# Editing a minibinder against a Campylobacterales thioredoxin family protein

Target sequence: MRLLILTFLLLSFTGCISETESKTTTYERNKGYGIPWEKDLDTAFKKAKEEKKILMVMAVSDDCVWCEKMKKKTLSEPKVAKKLENYVLVMADRETEDERGQLPPFKHVPVIFFMTHEKETLDNLRGYFSAEDFLEYLVDIEEE

Starting binder: QSPRLRALEAALAEVRAQPPGSRFLDDLEILLENRIQEMEAVLAADISPEERERRGQRIMRLFFRQAADLYAAQ

Predicted structure:
């Protein structure tokens, strides 16, 4: 009786402990969409320096429907994805201070910052952009 | 003293003066805040007057297109 009650309570407690925050798991599952994101900001800035490329930093959060739409519908569009090969791509989590603190101030996500490896911000795009609008933008800034 | 920035700020003030509870107005407020922050960045940037004008025109085109999309979706 006592041992069976303790075993049941331990199993119930273990079950509660095994429930992980979906926040981190959701972020990792949606990260790809076929886009070659660098794993973190430090890796991305180092690669941008070595390859002499501009970074495209996308600020996101876990519960951002527009961030997921941007990645899935805009950034994964073949013509856009081809142009993104010219950039070092990385996401930054708005809710992680060490990541947010490396970016210019922002409140709403998504936000895209185009940055040098010295962390100079060259331009920003705030909010959702369709594939057509984003492609037009990329063409425009490459002519500069 | 950008006329575009003043117009966007005036529109934001009008939206904020409305009663709360409208999804359209909430979305429009965010749209305006985003376009204002982009415009402020343009004004602060060390770029030529021609590039500044190009970016300002792009921001306003985007604003009107996105505002029309919000209106059509309500």
């Amino acid at each position: 009786m006592r041992l069976l009650i303790l075993t049941f309570l331990l199993l119930s407690f273990t079950g509660c402990i095994s429930e992980t925050e979906s926040k981190t798991t959701t972020y990792e599952r949606n990260k790809g969409y076929g886009i070659p994101w660098e794993k973190d900001l430090d890796t991305a800035f180092k690669k941008a320096k070595e390859e002499k490329k501009i970074l495209m930093v996308m600020a996101v959060s876990d519960d951002c429907v527009w961030c997921e739409k941007m990645k899935k519908k805009t950034l994964s569009e073949p013509k856009v994805a081809k142009k993104l090969e010219n950039y070092v791509l990385v996401m930054a989590d708005r809710e992680t201070e060490d990541e947010r603190g490396q970016l210019p101030p922002f409140k709403h996500v998504p936000v895209i910052f185009f940055m040098t490896h010295e962390k100079e911000t060259l331009d920003n795009l705030r909010g959702y952009f369709s594939a057509e609008d984003f492609l037009e933008y990329l063409v425009d800034i490459e002519e500069e | 003293q950008s006329p575009r920035l003043r117009a966007l700020e005036a529109a934001l003030a009008e939206v904020r003066a409305q009663p709360p509870g409208s999804r359209f107005l909430d979305d429009l407020e965010i749209l305006l805040e985003n376009r204002i922050q982009e415009m402020e960045a343009v004004l602060a940037a060390d770029i030529s007057p021609e590039e500044r004008e190009r970016r300002g025109q792009r921001i306003m085109r985007l604003f009107f297109r996105q505002a029309a999309d919000l209106y059509a979706a309500q």

All structures and binding outcomes here come from prediction, and none has been measured.

## Glutamate 33 to histidine, glutamate 38 to valine, leucine 62 to phenylalanine

This mutant's predicted binding falls far short of that of its parent, the starting design. In the parent, Glu33 hydrogen-bonds to target His108, Glu38 to the backbone of target Arg126, and Leu62 rests against target Phe129 and Asp133. Valine's side chain cannot hydrogen-bond, which may matter, but the mutant has no reliable pose and no single edit can be blamed.

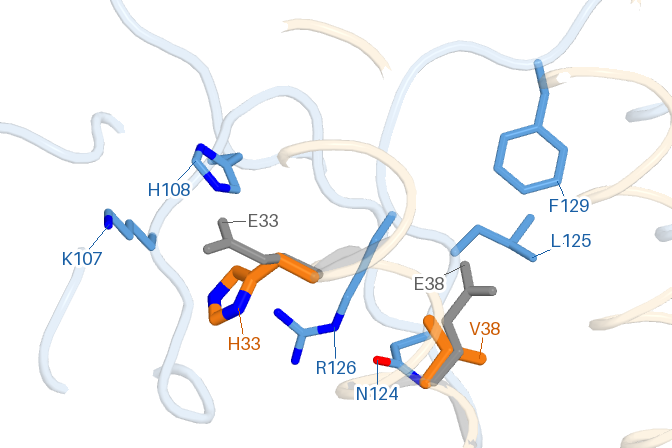
Glutamate 38 to valine and glutamate 33 to histidine, overlaid on the parent's pose near target His108 and Arg126, with old side chains gray, new ones orange and target residues blue. Throughout, dashed lines are the polar contacts of just the one model drawn; a bond that most other predictions lack is treated as absent in the text.

## Asparagine 34 to glycine, arginine 58 to glycine

Predicted affinity drops sharply, and no dependable complex emerges. Binder Asn34 lies against target Arg126, while Arg58 pairs with target Asp123 and leans on Tyr137. Glycine removes both side chains and probably loosens their helices too.

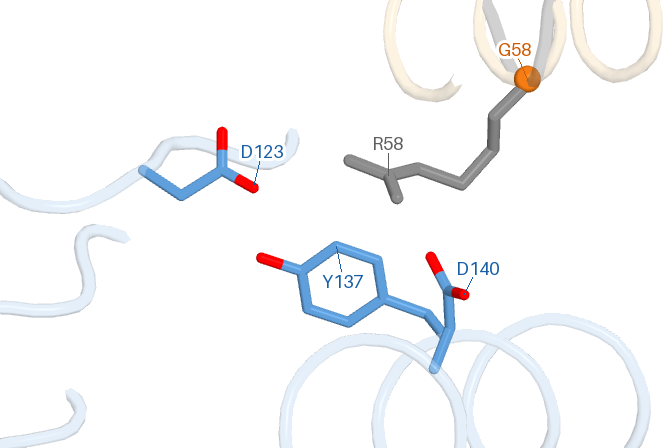
Arginine 58 to glycine, overlaid near target Asp123, Tyr137 and Asp140.

## Asparagine 34 to tyrosine, glutamate 38 to glutamine, arginine 58 to tyrosine

This mutant is expected to bind far more loosely, and its placement is uncertain. It gives up the negative charge of Glu38 beside target Arg126 and the positive charge of Arg58 beside target Asp123. Tyrosine may also be too bulky where binder Asn34 meets target Arg126.

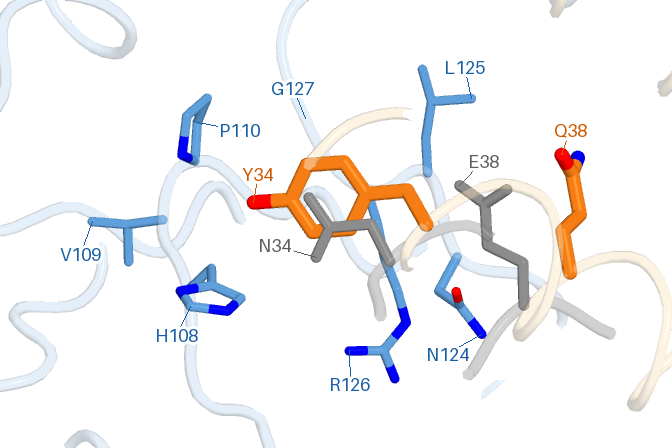
Asparagine 34 to tyrosine and glutamate 38 to glutamine, near target His108 and Arg126.

## Arginine 35 to glutamine, leucine 62 to methionine

With these edits, modelled binding weakens greatly, leaving no trustworthy pose. Glutamine may be too short to keep the hydrogen bond from binder Arg35 to the backbone of target Arg126. Methionine stays hydrophobic but is more flexible than the leucine facing target Phe129.

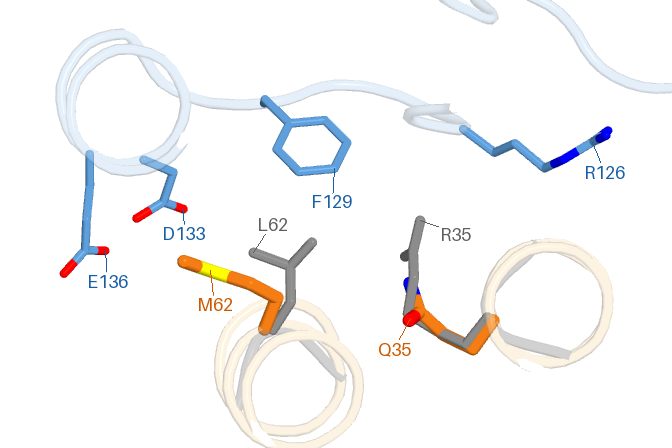
Leucine 62 to methionine and arginine 35 to glutamine, overlaid near target Arg126 and Phe129.

## Leucine 62 to isoleucine, arginine 65 to tyrosine

Interaction is predicted to be strongly disfavoured, with no settled arrangement. Tyrosine cannot replace the salt bridge from binder Arg65 to target Asp133. Isoleucine, branched close to the backbone, may also fit less well against target Phe129.

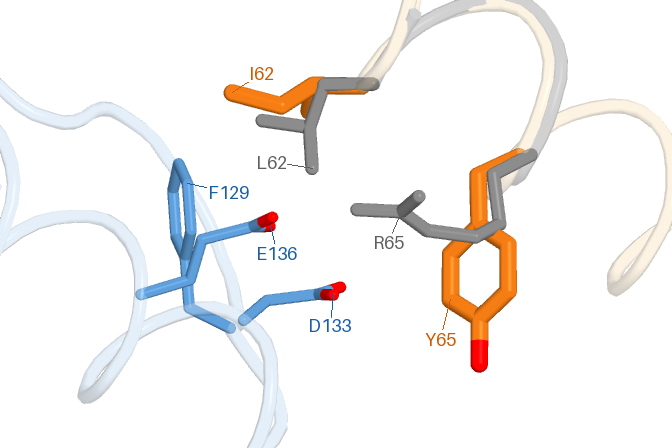
Arginine 65 to tyrosine and leucine 62 to isoleucine, overlaid near target Phe129 and Asp133.

## Arginine 35 to glutamine, glutamate 38 to lysine, leucine 62 to lysine

Computationally, this mutant binds much less favourably than the parent and cannot be placed reliably. Binder Arg35 and Glu38 both hydrogen-bond to the backbone of target Arg126 in the parent. Lys38 could repel that arginine, and Lys62 would bring a charge against the ring of target Phe129.

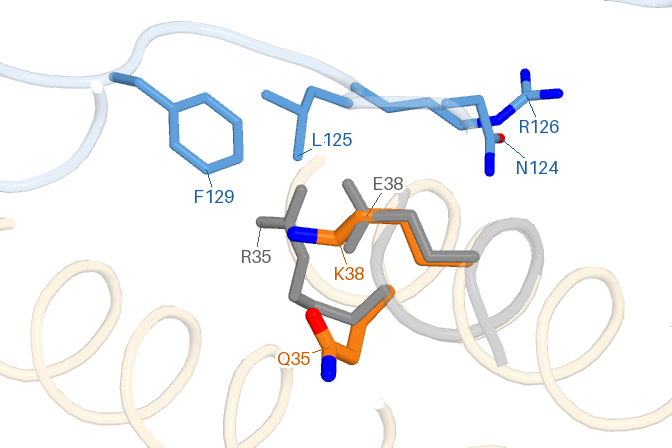
Glutamate 38 to lysine and arginine 35 to glutamine, overlaid near target Arg126 and Phe129.

## Isoleucine 30 to asparagine, arginine 35 to aspartate, glutamine 37 to tyrosine

The mutant underperforms the parent by a wide margin in predicted binding. The parent's Ile30 touches target His108, while its Arg35 and Gln37 hydrogen-bond to target Arg126. The new contacts are uncertain, but changing size and charge together plausibly disrupts this stretch of the binder's second helix.

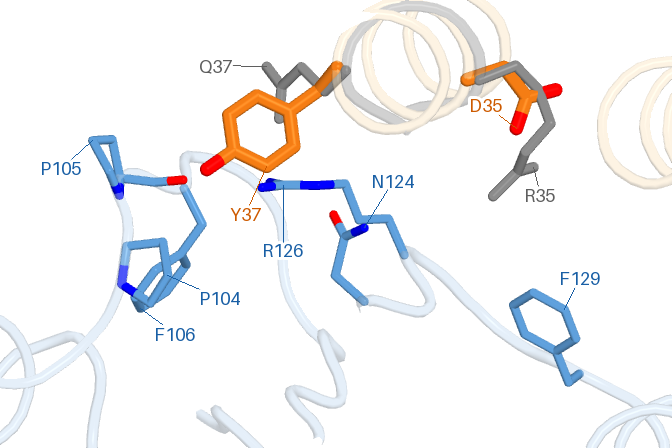
Glutamine 37 to tyrosine and arginine 35 to aspartate, overlaid near target Phe106, Arg126 and Phe129.

## Glutamate 33 to phenylalanine, arginine 55 to histidine, arginine 65 to alanine

Computed affinity falls steeply, and the docking is unresolved. Phenylalanine cannot keep Glu33's hydrogen bond to target His108. The salt bridges from binder Arg55 to target Asp123 and from binder Arg65 to target Asp133 are presumably lost as well.

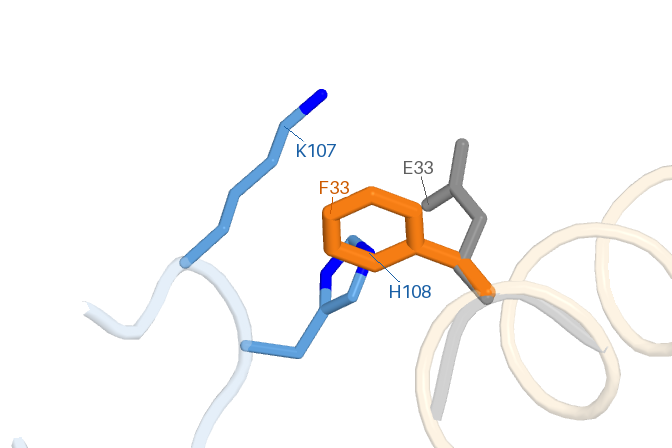
Glutamate 33 to phenylalanine, overlaid near target Lys107 and His108.

## Isoleucine 30 to methionine, arginine 65 to glutamine

The mutant is predicted to bind much more loosely, without a credible pose. Methionine could in principle still touch target His108, but neutral glutamine cannot form a salt bridge with target Asp133. The charge at binder position 65 may matter, though it is never edited alone.

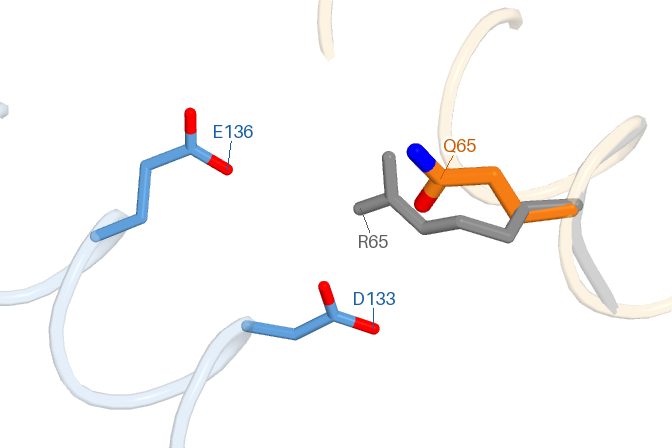
Arginine 65 to glutamine, overlaid near target Asp133 and Glu136.

## Glutamine 37 to glutamate, glutamate 51 to alanine, alanine 67 to serine

With these edits, binding is expected to strengthen, and the mutant becomes the parent. Binder residue 37 still lies against target Arg126 but trades a hydrogen bond for a salt bridge. Ala51 touches target Glu144, where Glu51 had placed a like charge. Binder residue 67 makes no lasting target contact before or after. Better charge matching is the likely cause, though the edits cannot be credited separately.

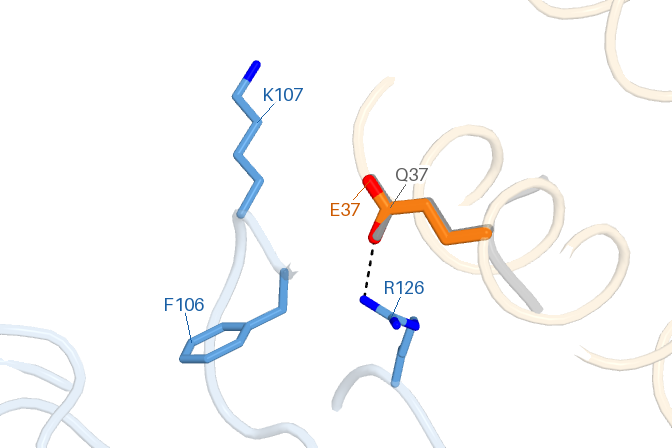
Glutamine 37 to glutamate, near target Phe106, Lys107 and Arg126.

## Glutamate 38 to glycine, arginine 58 to aspartate, arginine 61 to alanine

The modelled interaction is heavily disfavoured and its geometry unclear. Glycine strips away the side chain holding target Arg126, and alanine removes Arg61's salt bridge to target Glu136. Asp58 would face target Asp123, probably turning attraction into repulsion.

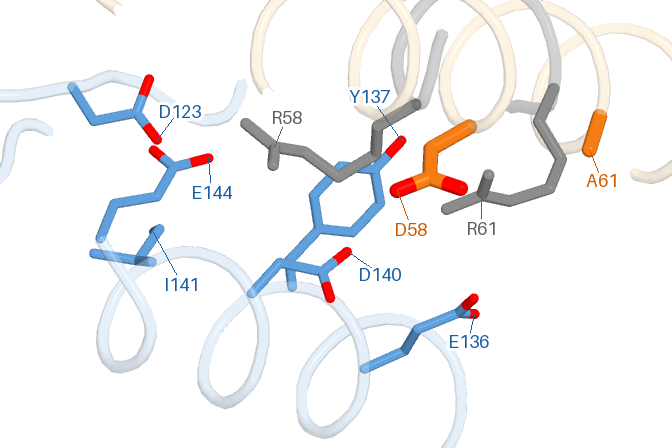
Arginine 58 to aspartate and arginine 61 to alanine, near target Asp123, Glu136 and Asp140.

## Glutamate 38 to aspartate, arginine 58 to histidine, glutamine 66 to tryptophan

Computationally, this mutant binds far less favourably, and its pose shifts. Asp38 forms a salt bridge with target Arg126 in place of the backbone hydrogen bond. His58 leaves target Asp123 and Tyr137 for Asp133 and Glu136. Binder Trp66 lies against target Tyr128 and the target's own Trp66, replacing a hydrogen bond to the Tyr128 backbone. Binder Arg55 also loses its hydrogen bond to target Leu122, and the new contacts apparently fail to repay these losses.

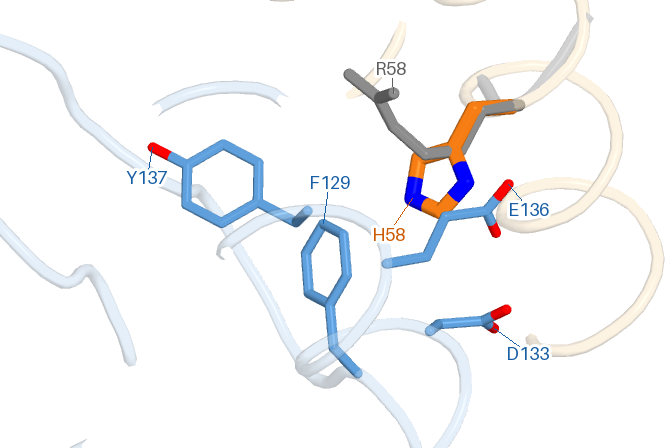
Arginine 58 to histidine, with the parent overlaid on the new pose, near target Asp133, Glu136 and Tyr137.

## Arginine 4 to tyrosine, glutamine 57 to arginine

Predicted binding trails the parent's. Neither binder position keeps contact with the target before or after, and binder Leu62 even gains packing against target Asp133. The contacts do not explain this result.

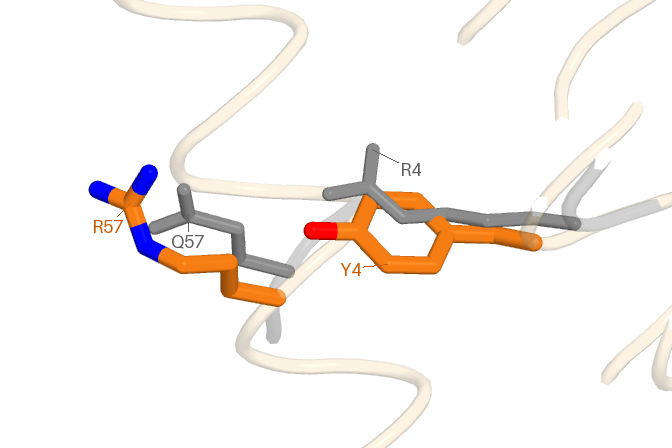
Arginine 4 to tyrosine and glutamine 57 to arginine, with no target residue close enough to draw.

## Asparagine 34 to glutamate, alanine 51 to glycine

Predicted affinity decreases greatly, and no reliable complex forms. Binder Asn34 touches target Arg126, so glutamate might seem a natural partner, but it may crowd negative charge beside binder Glu37 and Glu38. Glycine also removes the methyl group next to target Glu144 and could destabilise the binder's third helix.

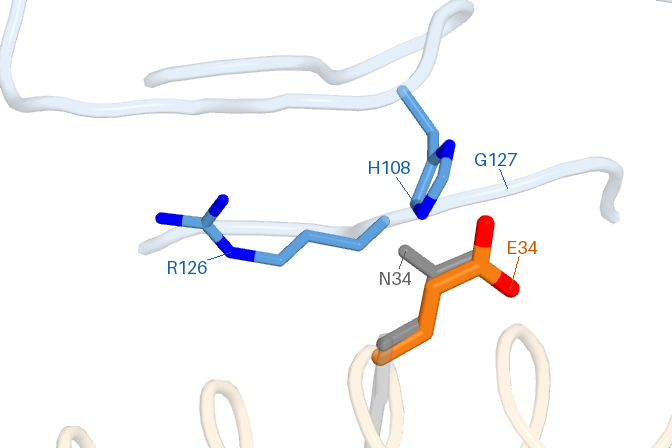
Asparagine 34 to glutamate, near target His108, Arg126 and Gly127.

## Glutamate 33 to tyrosine, asparagine 34 to glutamate

This mutant is modelled as binding far more loosely, in no definite orientation. The parent's Glu33 pairs with target Lys107 and hydrogen-bonds to His108, and tyrosine lacks its charge. Glu34 again replaces the asparagine against target Arg126 and may share the blame.

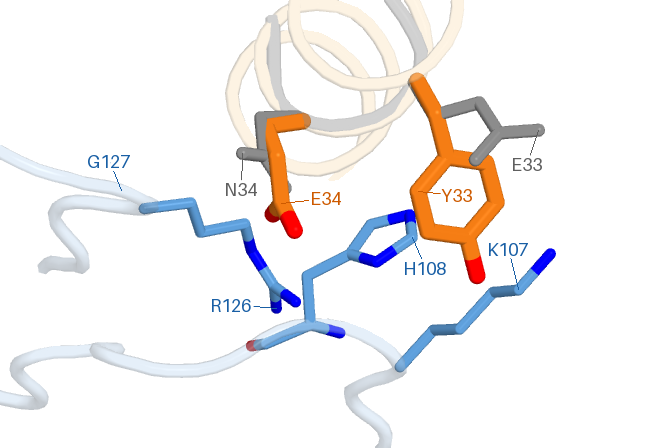
Asparagine 34 to glutamate and glutamate 33 to tyrosine, overlaid near target Lys107, His108 and Arg126.

## Glutamate 33 to glutamine, arginine 35 to tryptophan, arginine 58 to valine

With these edits, binding is expected to weaken severely, and the pose is in doubt. Gln33 and Val58 cannot keep the salt bridges to target Lys107 and Asp123. Rigid tryptophan is unlikely to reach the backbone of target Arg126 as binder Arg35 does.

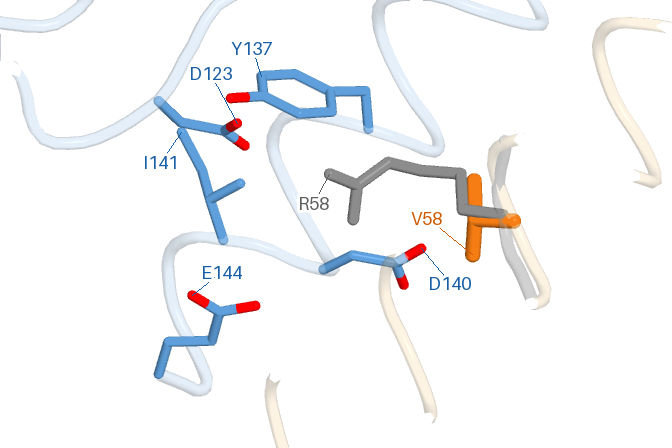
Arginine 58 to valine, overlaid near target Asp123, Tyr137 and Asp140.

## Glutamine 18 to glycine, isoleucine 30 to arginine, leucine 62 to phenylalanine

Interaction is predicted to be strongly favoured, and this mutant becomes the parent. Where Leu62 touches only target Phe129, Phe62 also reaches Asp133, Glu136 and Tyr137 on the target helix. Arg30 keeps the packing against target His108, and binder loop residue 18 has no lasting target contact either way. Binder Arg35 and Arg58 gain packing on target Phe129 and Asp140 respectively, while the links to target Lys107 and Tyr128 disappear.

The larger ring plausibly fills this patch better, but its effect is not isolated. It also appears in the first mutant, where the accompanying edits may have outweighed any benefit.

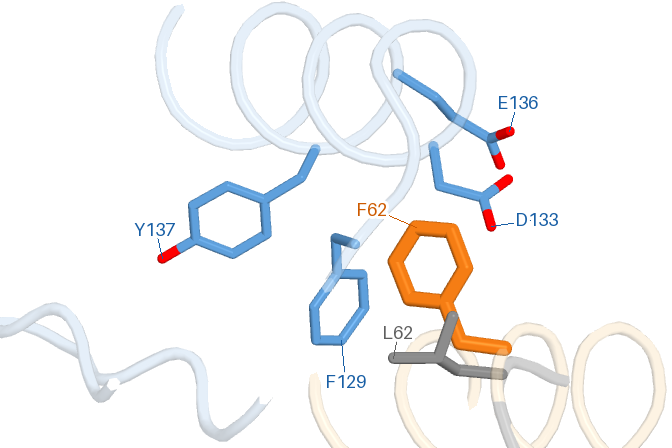
Leucine 62 to phenylalanine, near target Phe129, Asp133, Glu136 and Tyr137.

## Leucine 32 to threonine, leucine 43 to glutamate

Computationally, this mutant binds more favourably than the parent, and both edits are kept. These positions in the binder's second helix make no persistent target contact before or after, so any effect is probably indirect. A salt bridge to target Asp140 passes from binder Arg61 to Arg58, and binder Gln66 gains a hydrogen bond to target Asp133.

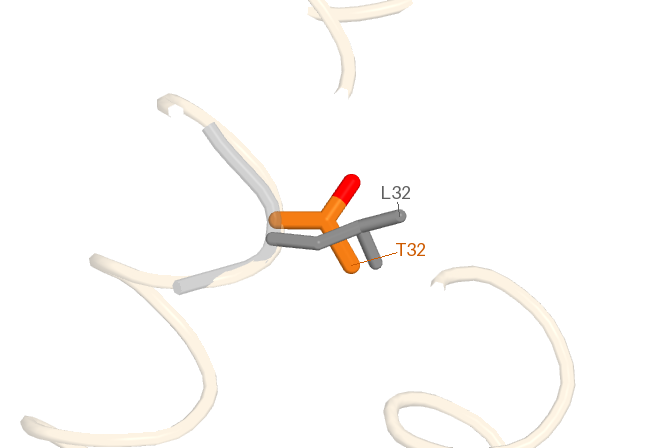
Leucine 32 to threonine, with no target residue close enough to draw.

## The resulting design and the target's preferences

The last mutant is the best overall, with predicted binding far better than the starting design's. It carries the new residues Gly18, Arg30, Thr32, Glu37, Glu43, Ala51, Phe62 and Ser67.

Final binder: QSPRLRALEAALAEVRAGPPGSRFLDDLERLTENRIEEMEAVEAADISPEARERRGQRIMRFFFRQSADLYAAQ

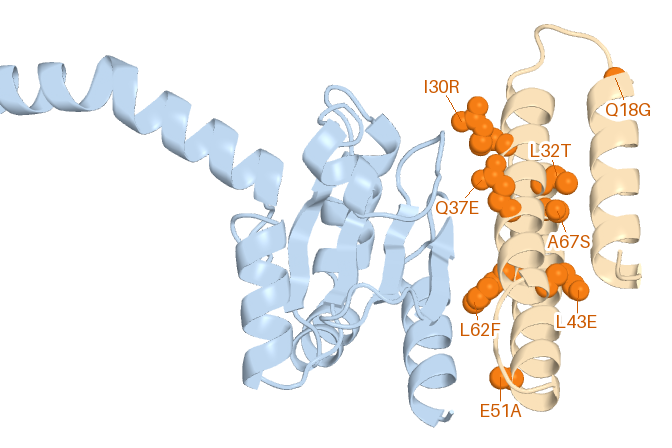
The whole final complex, with the target pale blue, the binder pale orange and side chains that differ from the start as orange spheres.

The predictions favour a binder whose second helix surrounds target Arg126, with neutral Asn34 for packing, acidic Glu37 for a salt bridge, and Arg35 and Glu38 for hydrogen bonds to its backbone. Isoleucine or arginine at binder position 30 can cover target His108.

On the third helix, they favour arginines at 55, 58, 61 and 65 facing the target's acidic Asp123, Asp133, Glu136 and Asp140. Among these sits an aromatic ring at 62, against target Phe129 and Tyr137, with polar Gln66 reaching target Asp133.

They argue against removing those arginines, shortening Glu38 or reversing its charge, putting glycine in the interface helices, and leaving an acid at 51 near target Glu144. Every mutant combines edits, so each of these preferences remains an inference.